A tyrosine flanked along its helix by two small alanines stands out on the surface of this target, a DUF3848 domain-containing protein from Eubacteriales. Beside it lies a nonpolar patch of proline, leucine, isoleucine and valine, with charged residues around the rim.

Target sequence: MDTKELNEKLLKQMRDEQDHYREWLVSLSPEDILHHAYEYAVREDILASLGWMDLEDNLAQTLLDCDKPLQDIYDRWENLETSYMEIIWDTIQQQAKDAEKLKENDEMTM

The binder is a minibinder of 64 residues with two helices.

Starting sequence: NLTRNERFLDELVQVYREMKERLEEEIEEAEEEGADEEAIIEIFKAALREAQPALQEVLKKYTN

Folding the sequences together gives this model.
Amino acid sequence: MDTKELNEKLLKQMRDEQDHYREWLVSLSPEDILHHAYEYAVREDILASLGWMDLEDNLAQTLLDCDKPLQDIYDRWENLETSYMEIIWDTIQQQAKDAEKLKENDEMTM
Amino acid sequence: NLTRNERFLDELVQVYREMKERLEEEIEEAEEEGADEEAIIEIFKAALREAQPALQEVLKKYTN
């Protein structure tokens, strides 16, 4: 699978994750919807970034192997409050690298 | 009502989009002036606080 196809598959899975999050979110009370709306909006920005740029194959595959990669990227975003677009892209890359390291440690050396 | 809750969410997201556009301009300006990371974080936090009244107005529109 080439890099473009791999990233398209990842984006489709992350859009499915966002769609399920939206379905759950709109079933809540109005105050609970408001409580999560910031996260929903940031998740849309993460998805938009992946629509414009491709990850390297090993990073894209690592995120494909995660259960909820969009949620994982957002959870990391909460700790970053600087340059919005630069941080979103850096956050995507760093989460993929950390997940790759955890997978390698489970398999071998630690 | 699912359709009403979807419109509510979309209006909340629009408030955040408008905040983001202003925030990007403010951060760019601050970076040109040499602002450090802590100053940038405070600009971001201030923008979130300033968005709260608009978010509450949207909530009020959809809870009556």

Every complex described here is modeled, and every binding outcome is a prediction drawn from those models, not a measurement.

At the start, the binder's first helix lays Phe8, Leu9, Leu12, Val13 and Tyr16 along the target, while its Asp10 and Lys20 form salt bridges with target Arg22 and Asp45. From the second helix, Leu48 meets the target's prominent tyrosine, Tyr38. All substitutions are in the binder, each made on the best design so far.

Problem: True or false: relative to the starting design, L9W, D10N, L12N and L48F together would favor binding.

Solution: False; they are predicted to disfavor it strongly. In the starting design, Leu9 nestles among target Arg22, Leu25, Ile33, Ala37 and Tyr40, and Leu12 covers target Ile33, Leu34 and Ala37. Asp10 pairs with target Arg22, and Leu48 rests on target Tyr38. The variant cannot be placed reliably, so its contacts are unknown. A bulky tryptophan and a polar asparagine may suit the nonpolar patch poorly, but no single substitution can be blamed.

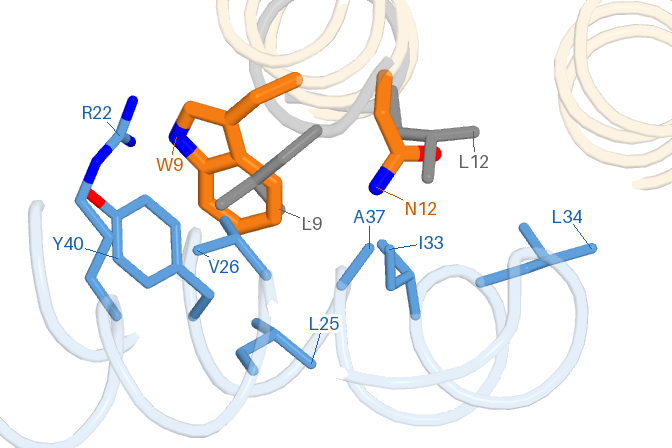
L9W and L12N overlaid on the earlier pose near target Leu25, Ile33, Ala37 and Tyr40, with old side chains gray, new ones orange and target residues blue. The close-ups each come from a single predicted structure, whose polar contacts are dashed; the text goes by what most predictions agree on, which may be fewer bonds.

Problem: Would ordering Y16H give me a better binder than I have now?

Solution: No, a far worse one is predicted. Binder Tyr16 lies across target Ala37, Tyr38 and Ala41. Histidine misses Ala41, and binder Leu48 also parts from target Tyr38. The smaller, more polar ring probably covers this surface less well.

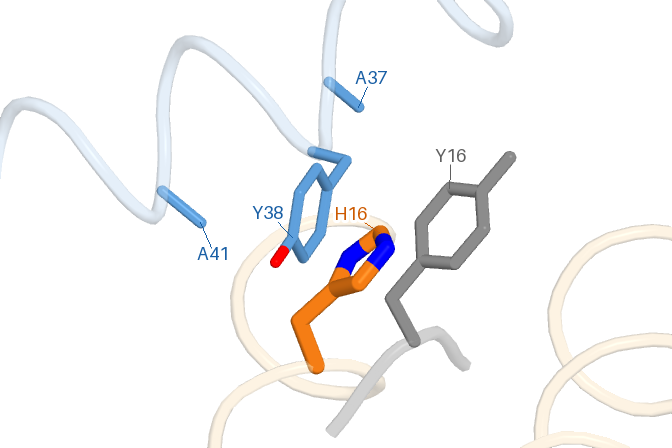
Y16H beside target Ala37, Tyr38 and Ala41.

Problem: If we swap in F8L, does the binder hold onto the target any differently?

Solution: Not really; predicted binding is about the same. Leucine touches target Pro30 and Ile33 as phenylalanine does, suggesting that this contact needs no aromatic ring. The starting design stays.

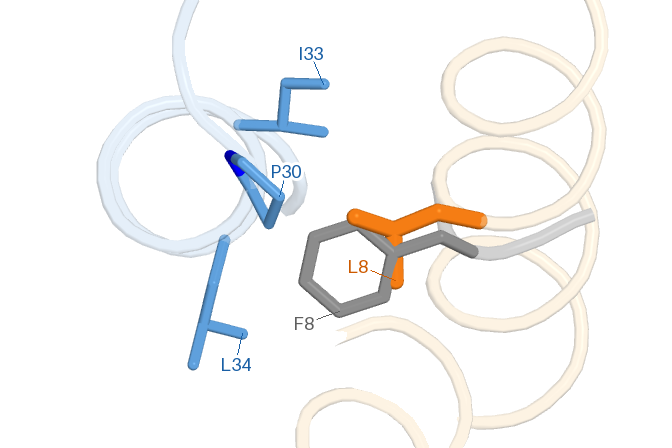
F8L beside target Pro30, Ile33 and Leu34.

Problem: True or false: relative to the best design so far, R4P, F8L, E38V and F44R would favor binding.

Solution: True, according to the prediction. In the first helix, position 4 makes no lasting contact before or after, and Leu8 keeps target Pro30 and Ile33. In the second, Val38 gains a nonpolar contact with target Tyr84 that glutamate lacks. Arg44 gives up phenylalanine's contact with that ring and only grazes target Trp77 and Glu81. Target Val26 now meets binder Leu9 and loses binder Leu2. F8L alone is neutral, but the source of the gain is not isolated. All four substitutions carry forward.

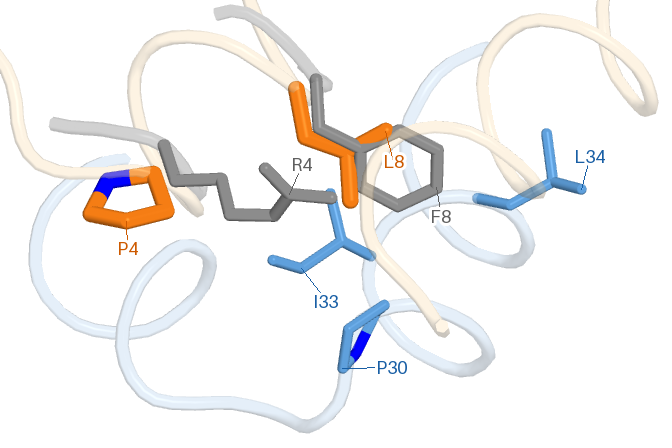
F8L and R4P, with target Pro30, Ile33 and Leu34.

Problem: Would ordering Y62V give me a better binder than I have now?

Solution: No, it is predicted to be worse. Tyr62, late in the binder's second helix, just brushes target Pro30, and valine makes no lasting contact. So faint a contact does not readily explain the decline.

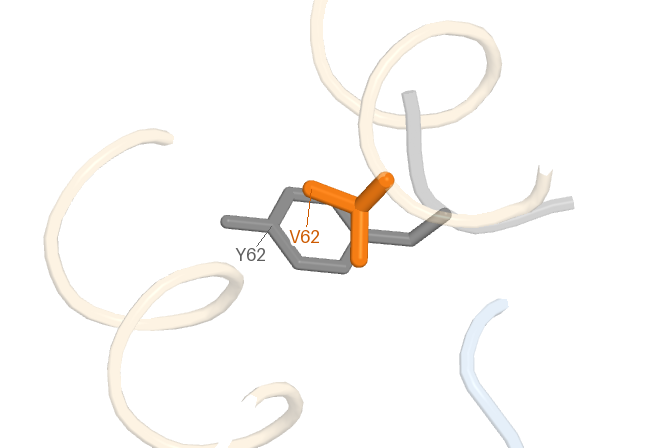
Y62V, with no target residue near enough to draw.

Problem: If we swap in Y16W, does the binder hold on any differently?

Solution: Yes, its predicted hold weakens. Tryptophan retains target Ala37 and Tyr38 but loses Ala41. Binder Leu48 again leaves target Tyr38, although binder Ile41 picks up target Ile88. With both a smaller and a larger ring faring worse, tyrosine's particular shape seems to matter.

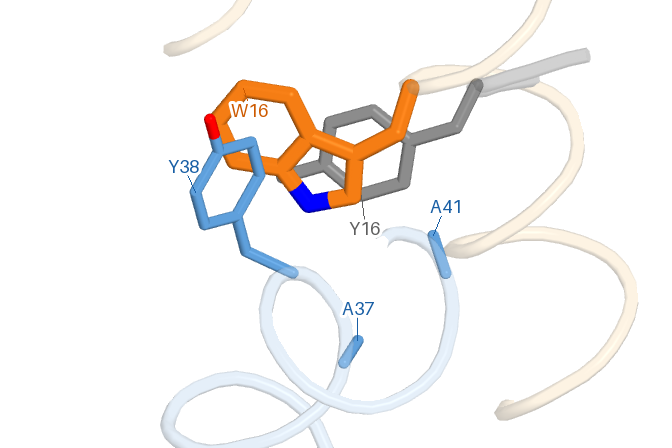
Y16W beside target Ala37, Tyr38 and Ala41.

Problem: True or false: relative to the best design so far, L59Y would favor binding.

Solution: True; predicted binding improves. This second-helix position meets target Pro30, Glu31 and Leu34 with either side chain, while binder Leu55 eases away from target Leu34. No new partner explains the gain, but a broad ring with a polar tip may better suit a nonpolar patch bordered by glutamate. L59Y carries forward.

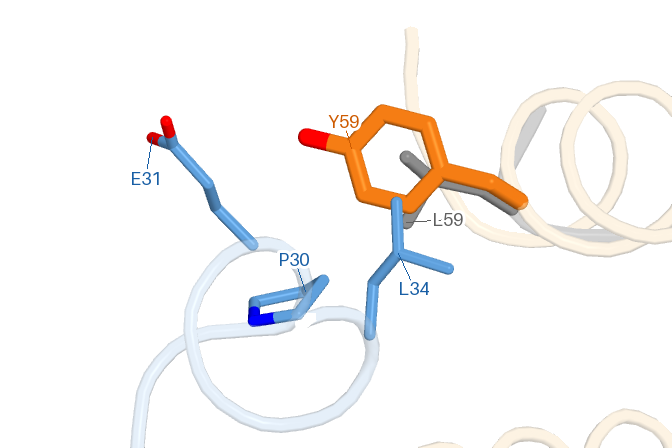
L59Y beside target Pro30, Glu31 and Leu34.

Problem: Would ordering D10N, Y16H, R17K and V38L together give me a better binder?

Solution: No, a worse binder is expected. Neutral Asn10 reduces the salt bridge with target Arg22 to a hydrogen bond. Lys17 loses arginine's faint touch on target Glu44, and Leu38 loses valine's contact with target Tyr84. His16 here keeps all of tyrosine's partners, though it may not fit them as well. Any of these changes could contribute.

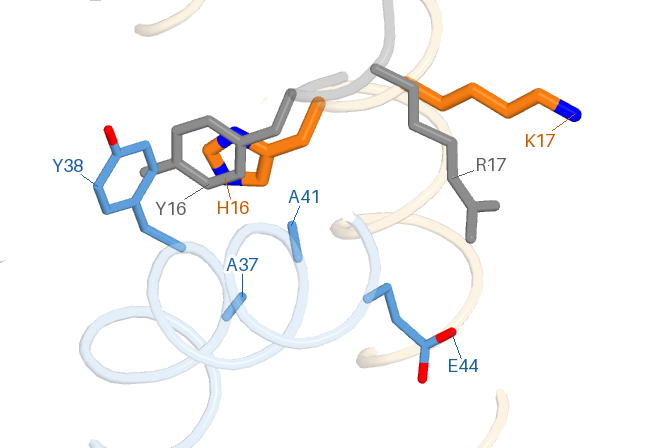
Y16H and R17K beside target Ala37, Tyr38, Ala41 and Glu44.

Problem: If we swap in E6M, L9I, E37I and K45Y, does the binder hold on any differently?

Solution: Yes, it is predicted to hold less well. Met6 preserves the contact with target Val26, but Ile9, branched nearer the backbone than leucine, loses target Arg22 and Ala37. Binder Glu37 lies against target Tyr84 and hydrogen bonds to it, whereas isoleucine does neither. The new contacts do not compensate: Tyr45 reaches target Met85 and Ile88, binder Ile41 also meets Ile88, and binder Arg44 gains a hydrogen bond to target Tyr38 and a salt bridge with target Glu81.

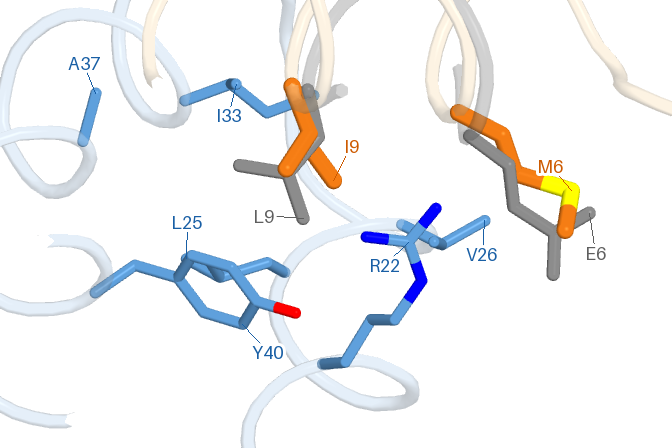
L9I and E6M near target Arg22, Leu25, Val26, Ile33, Ala37 and Tyr40.

Problem: True or false: relative to the best design so far, L12I, V13I, E37M and V38P would favor binding.

Solution: False; computed binding is far worse. Ile12 loses target Ile33, while Ile13 keeps target Tyr40 and adds Ala41. Nearby, binder Leu9 loses target Ala37 and Tyr40, which suggests that even conservative changes can unsettle their neighbors. Met37 and Pro38 both let go of target Tyr84. Binder Arg44 gains target Tyr38 and Glu81 without rescuing the design.

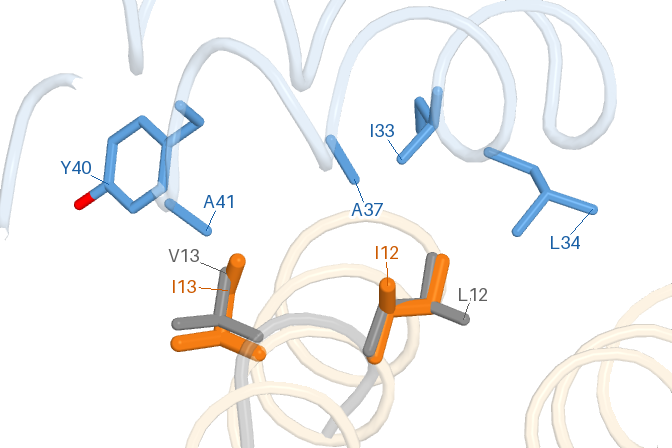
L12I and V13I beside target Ile33, Leu34, Ala37, Tyr40 and Ala41.

Problem: Would ordering E6K, Y16R, I41H and K45R give me a better binder than I have now?

Solution: No, the prediction is for a much worse one. Lys6 still meets target Val26, His41 adds a hydrogen bond to the existing contact with target Tyr84, and Arg45 newly skims target Met85. Arg16 loses target Ala37 and brings charge to a largely nonpolar surface, a plausible cost. Binder Leu48 also leaves target Tyr38, and target Val26 trades binder Leu9 for Leu2.

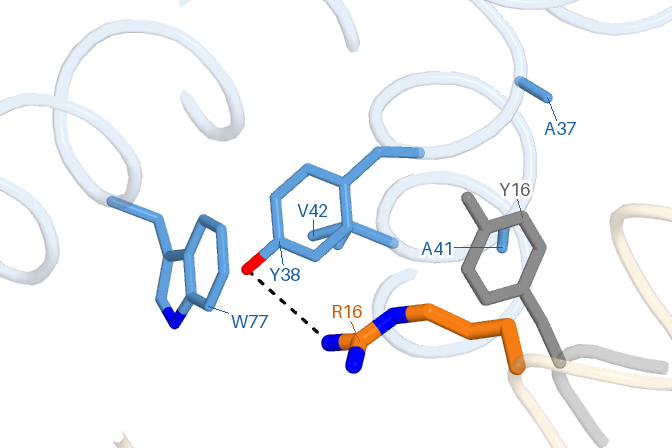
Y16R near target Ala37, Tyr38, Ala41, Val42 and Trp77.

Problem: If we swap in Y16M, L48V, L55I and T63L, does the binder hold on any differently?

Solution: Yes, its modeled hold is much weaker. Met16 loses target Ala41, and the shorter Val48 no longer reaches target Tyr38. Position 55 remains only lightly against target Leu34, and Leu63, in the terminal loop, retains little of threonine's contact with target Pro30. The whole binder shifts, with its Leu12 leaving target Ile33 and its Arg44 meeting target Tyr84. Changing both side chains that rest on target Tyr38 may loosen the fit.

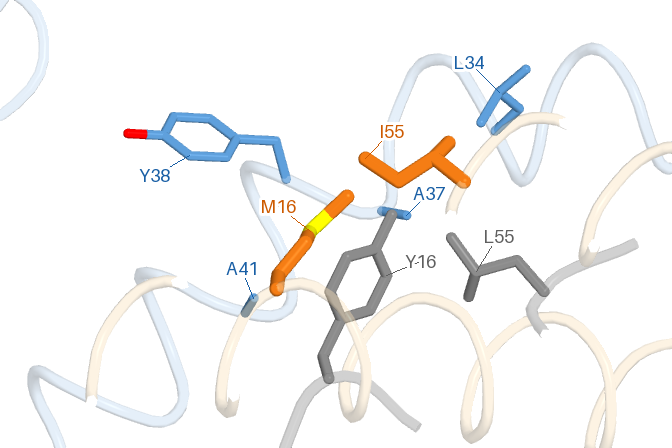
Y16M and L55I beside target Leu34, Ala37, Tyr38 and Ala41.

Problem: True or false: relative to the best design so far, K60D would favor binding.

Solution: False; predicted binding is essentially unaffected. Neither side chain at this second-helix position keeps contact with the target, which probably explains why reversing the charge matters little. Lys60 stays.

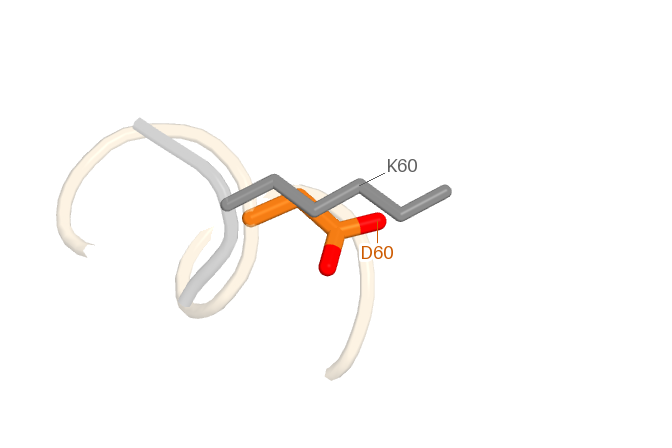
K60D, with no target residue near enough to draw.

Problem: Would ordering A46D give me a better binder than I have now?

Solution: No, an equivalent one is predicted. Neither alanine nor aspartate engages the target from this second-helix position. Binder Ile41 gains a contact with target Ile87 to no evident benefit, and Ala46 stays.

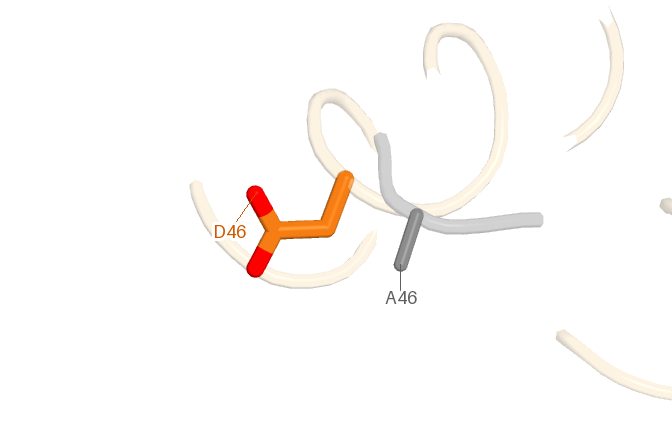
A46D, with no target residue close enough to show.

Problem: If we swap in E24Q, does the binder hold on any differently?

Solution: Not really; the computed hold is much as before. Glu24, in the binder's first helix, has no stable target partner, and neither does glutamine, so removing the charge appears to cost nothing. The substitution is not kept.

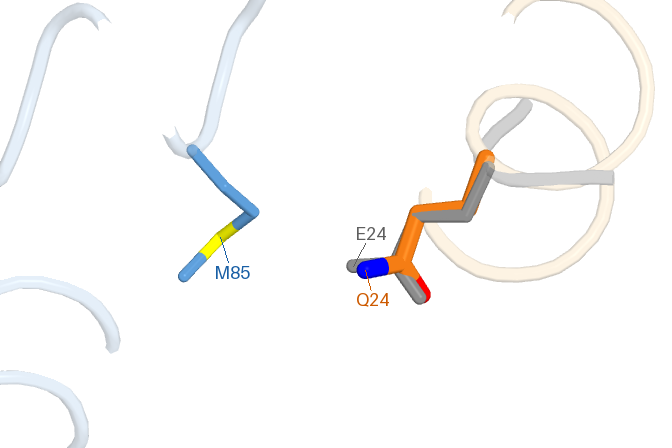
E24Q, with target Met85.

Problem: True or false: relative to the best design so far, L8Y, Y16K, R17H and V38K would favor binding.

Solution: False; they are expected to disfavor it greatly. Tyr8 keeps target Pro30 and Ile33 and adds a hydrogen bond to the Pro30 backbone. His17 exchanges a glancing contact with target Glu44 for one with Asp45. Lys16 loses target Ala37, and Lys38 loses target Tyr84. Binder Leu48 leaves target Tyr38, and binder Lys20 sits less snugly against target Asp45. The new lysines probably replace nonpolar surface poorly, though their effects are not isolated.

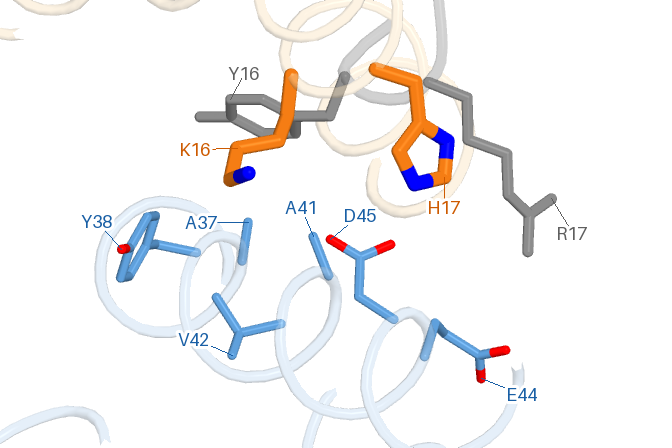
Y16K and R17H near target Ala37, Tyr38, Ala41, Glu44 and Asp45.

Problem: Would ordering N1H, D10N, Y16H and K45L together give me a better binder?

Solution: No, a far worse binder is predicted. Position 1 remains free of the target, and Asn10 again offers target Arg22 a hydrogen bond in place of a salt bridge. Leu45 gains target Met85, and binder Ile41 gains target Ile88. His16 keeps target Ala37, Tyr38 and Ala41, so the contacts hardly explain so large a drop, though Y16H is a suspect given its earlier result alone.

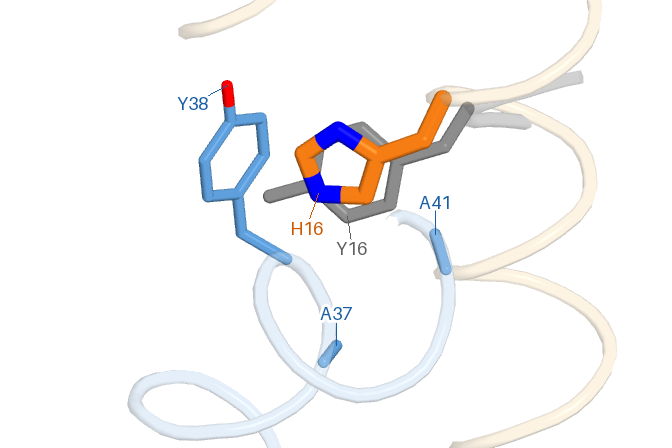
Y16H with target Ala37, Tyr38 and Ala41.

Problem: If we swap in L9I, I41P, Q56H and Y59L, does the binder hold on any differently?

Solution: Yes, it is predicted to hold far less well. Ile9 loses target Ile33 and Ala37. Leu59 undoes an earlier favorable substitution and loses target Leu34, although binder His56 and Leu55 now press more fully against that residue. Pro41 still touches target Tyr84, but proline lacks a backbone amide hydrogen and may strain the second helix. These possible costs cannot be separated.

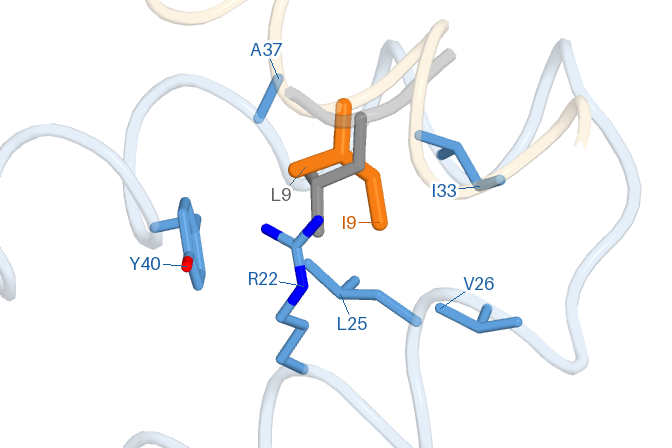
L9I among target Arg22, Leu25, Val26, Ile33, Ala37 and Tyr40.

The best design overall carries R4P, F8L, E38V, F44R and L59Y. It is predicted to bind far better than the start, and its interface is modeled with confidence.

Final sequence: NLTPNERLLDELVQVYREMKERLEEEIEEAEEEGADEVAIIEIRKAALREAQPALQEVYKKYTN

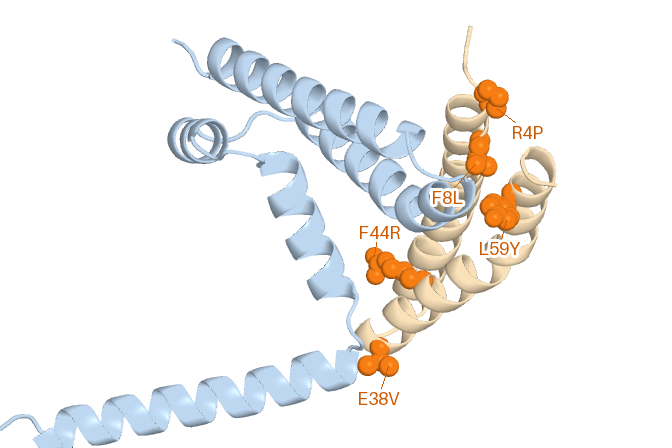
The final complex, with the target pale blue, the binder pale orange and side chains that differ from the start as orange spheres.

For this target, the predictions favor a closely fitted, largely nonpolar face on the binder's first helix. Tyrosine is preferred at position 16, over target Ala37, Tyr38 and Ala41, with binder Leu48 also resting on Tyr38. Leucines at 9 and 12 cover the patch around target Ile33 and Ala37, with binder Val13 on target Tyr40, though the evidence for these comes from combined substitutions. Position 8 accepts leucine or phenylalanine. At the edges, binder Asn5 hydrogen bonds to the backbone of target Val26 and Leu28, and binder Asp10 and Lys20 complement target Arg22 and Asp45.

On the second helix, the predictions favor tyrosine at 59, against target Pro30, Glu31 and Leu34, and the best design gathers binder Glu37, Val38 and Ile41 around target Tyr84. They argue against histidine or tryptophan at 16 and, less directly, against charged residues or methionine there, isoleucine at 9 or 12, and giving up contacts with target Arg22 or Tyr84. The charge changes tried at binder positions 24, 46 and 60 make little predicted difference, and extra contacts near target Met85 and Ile88 do not make up for a disturbed central interface.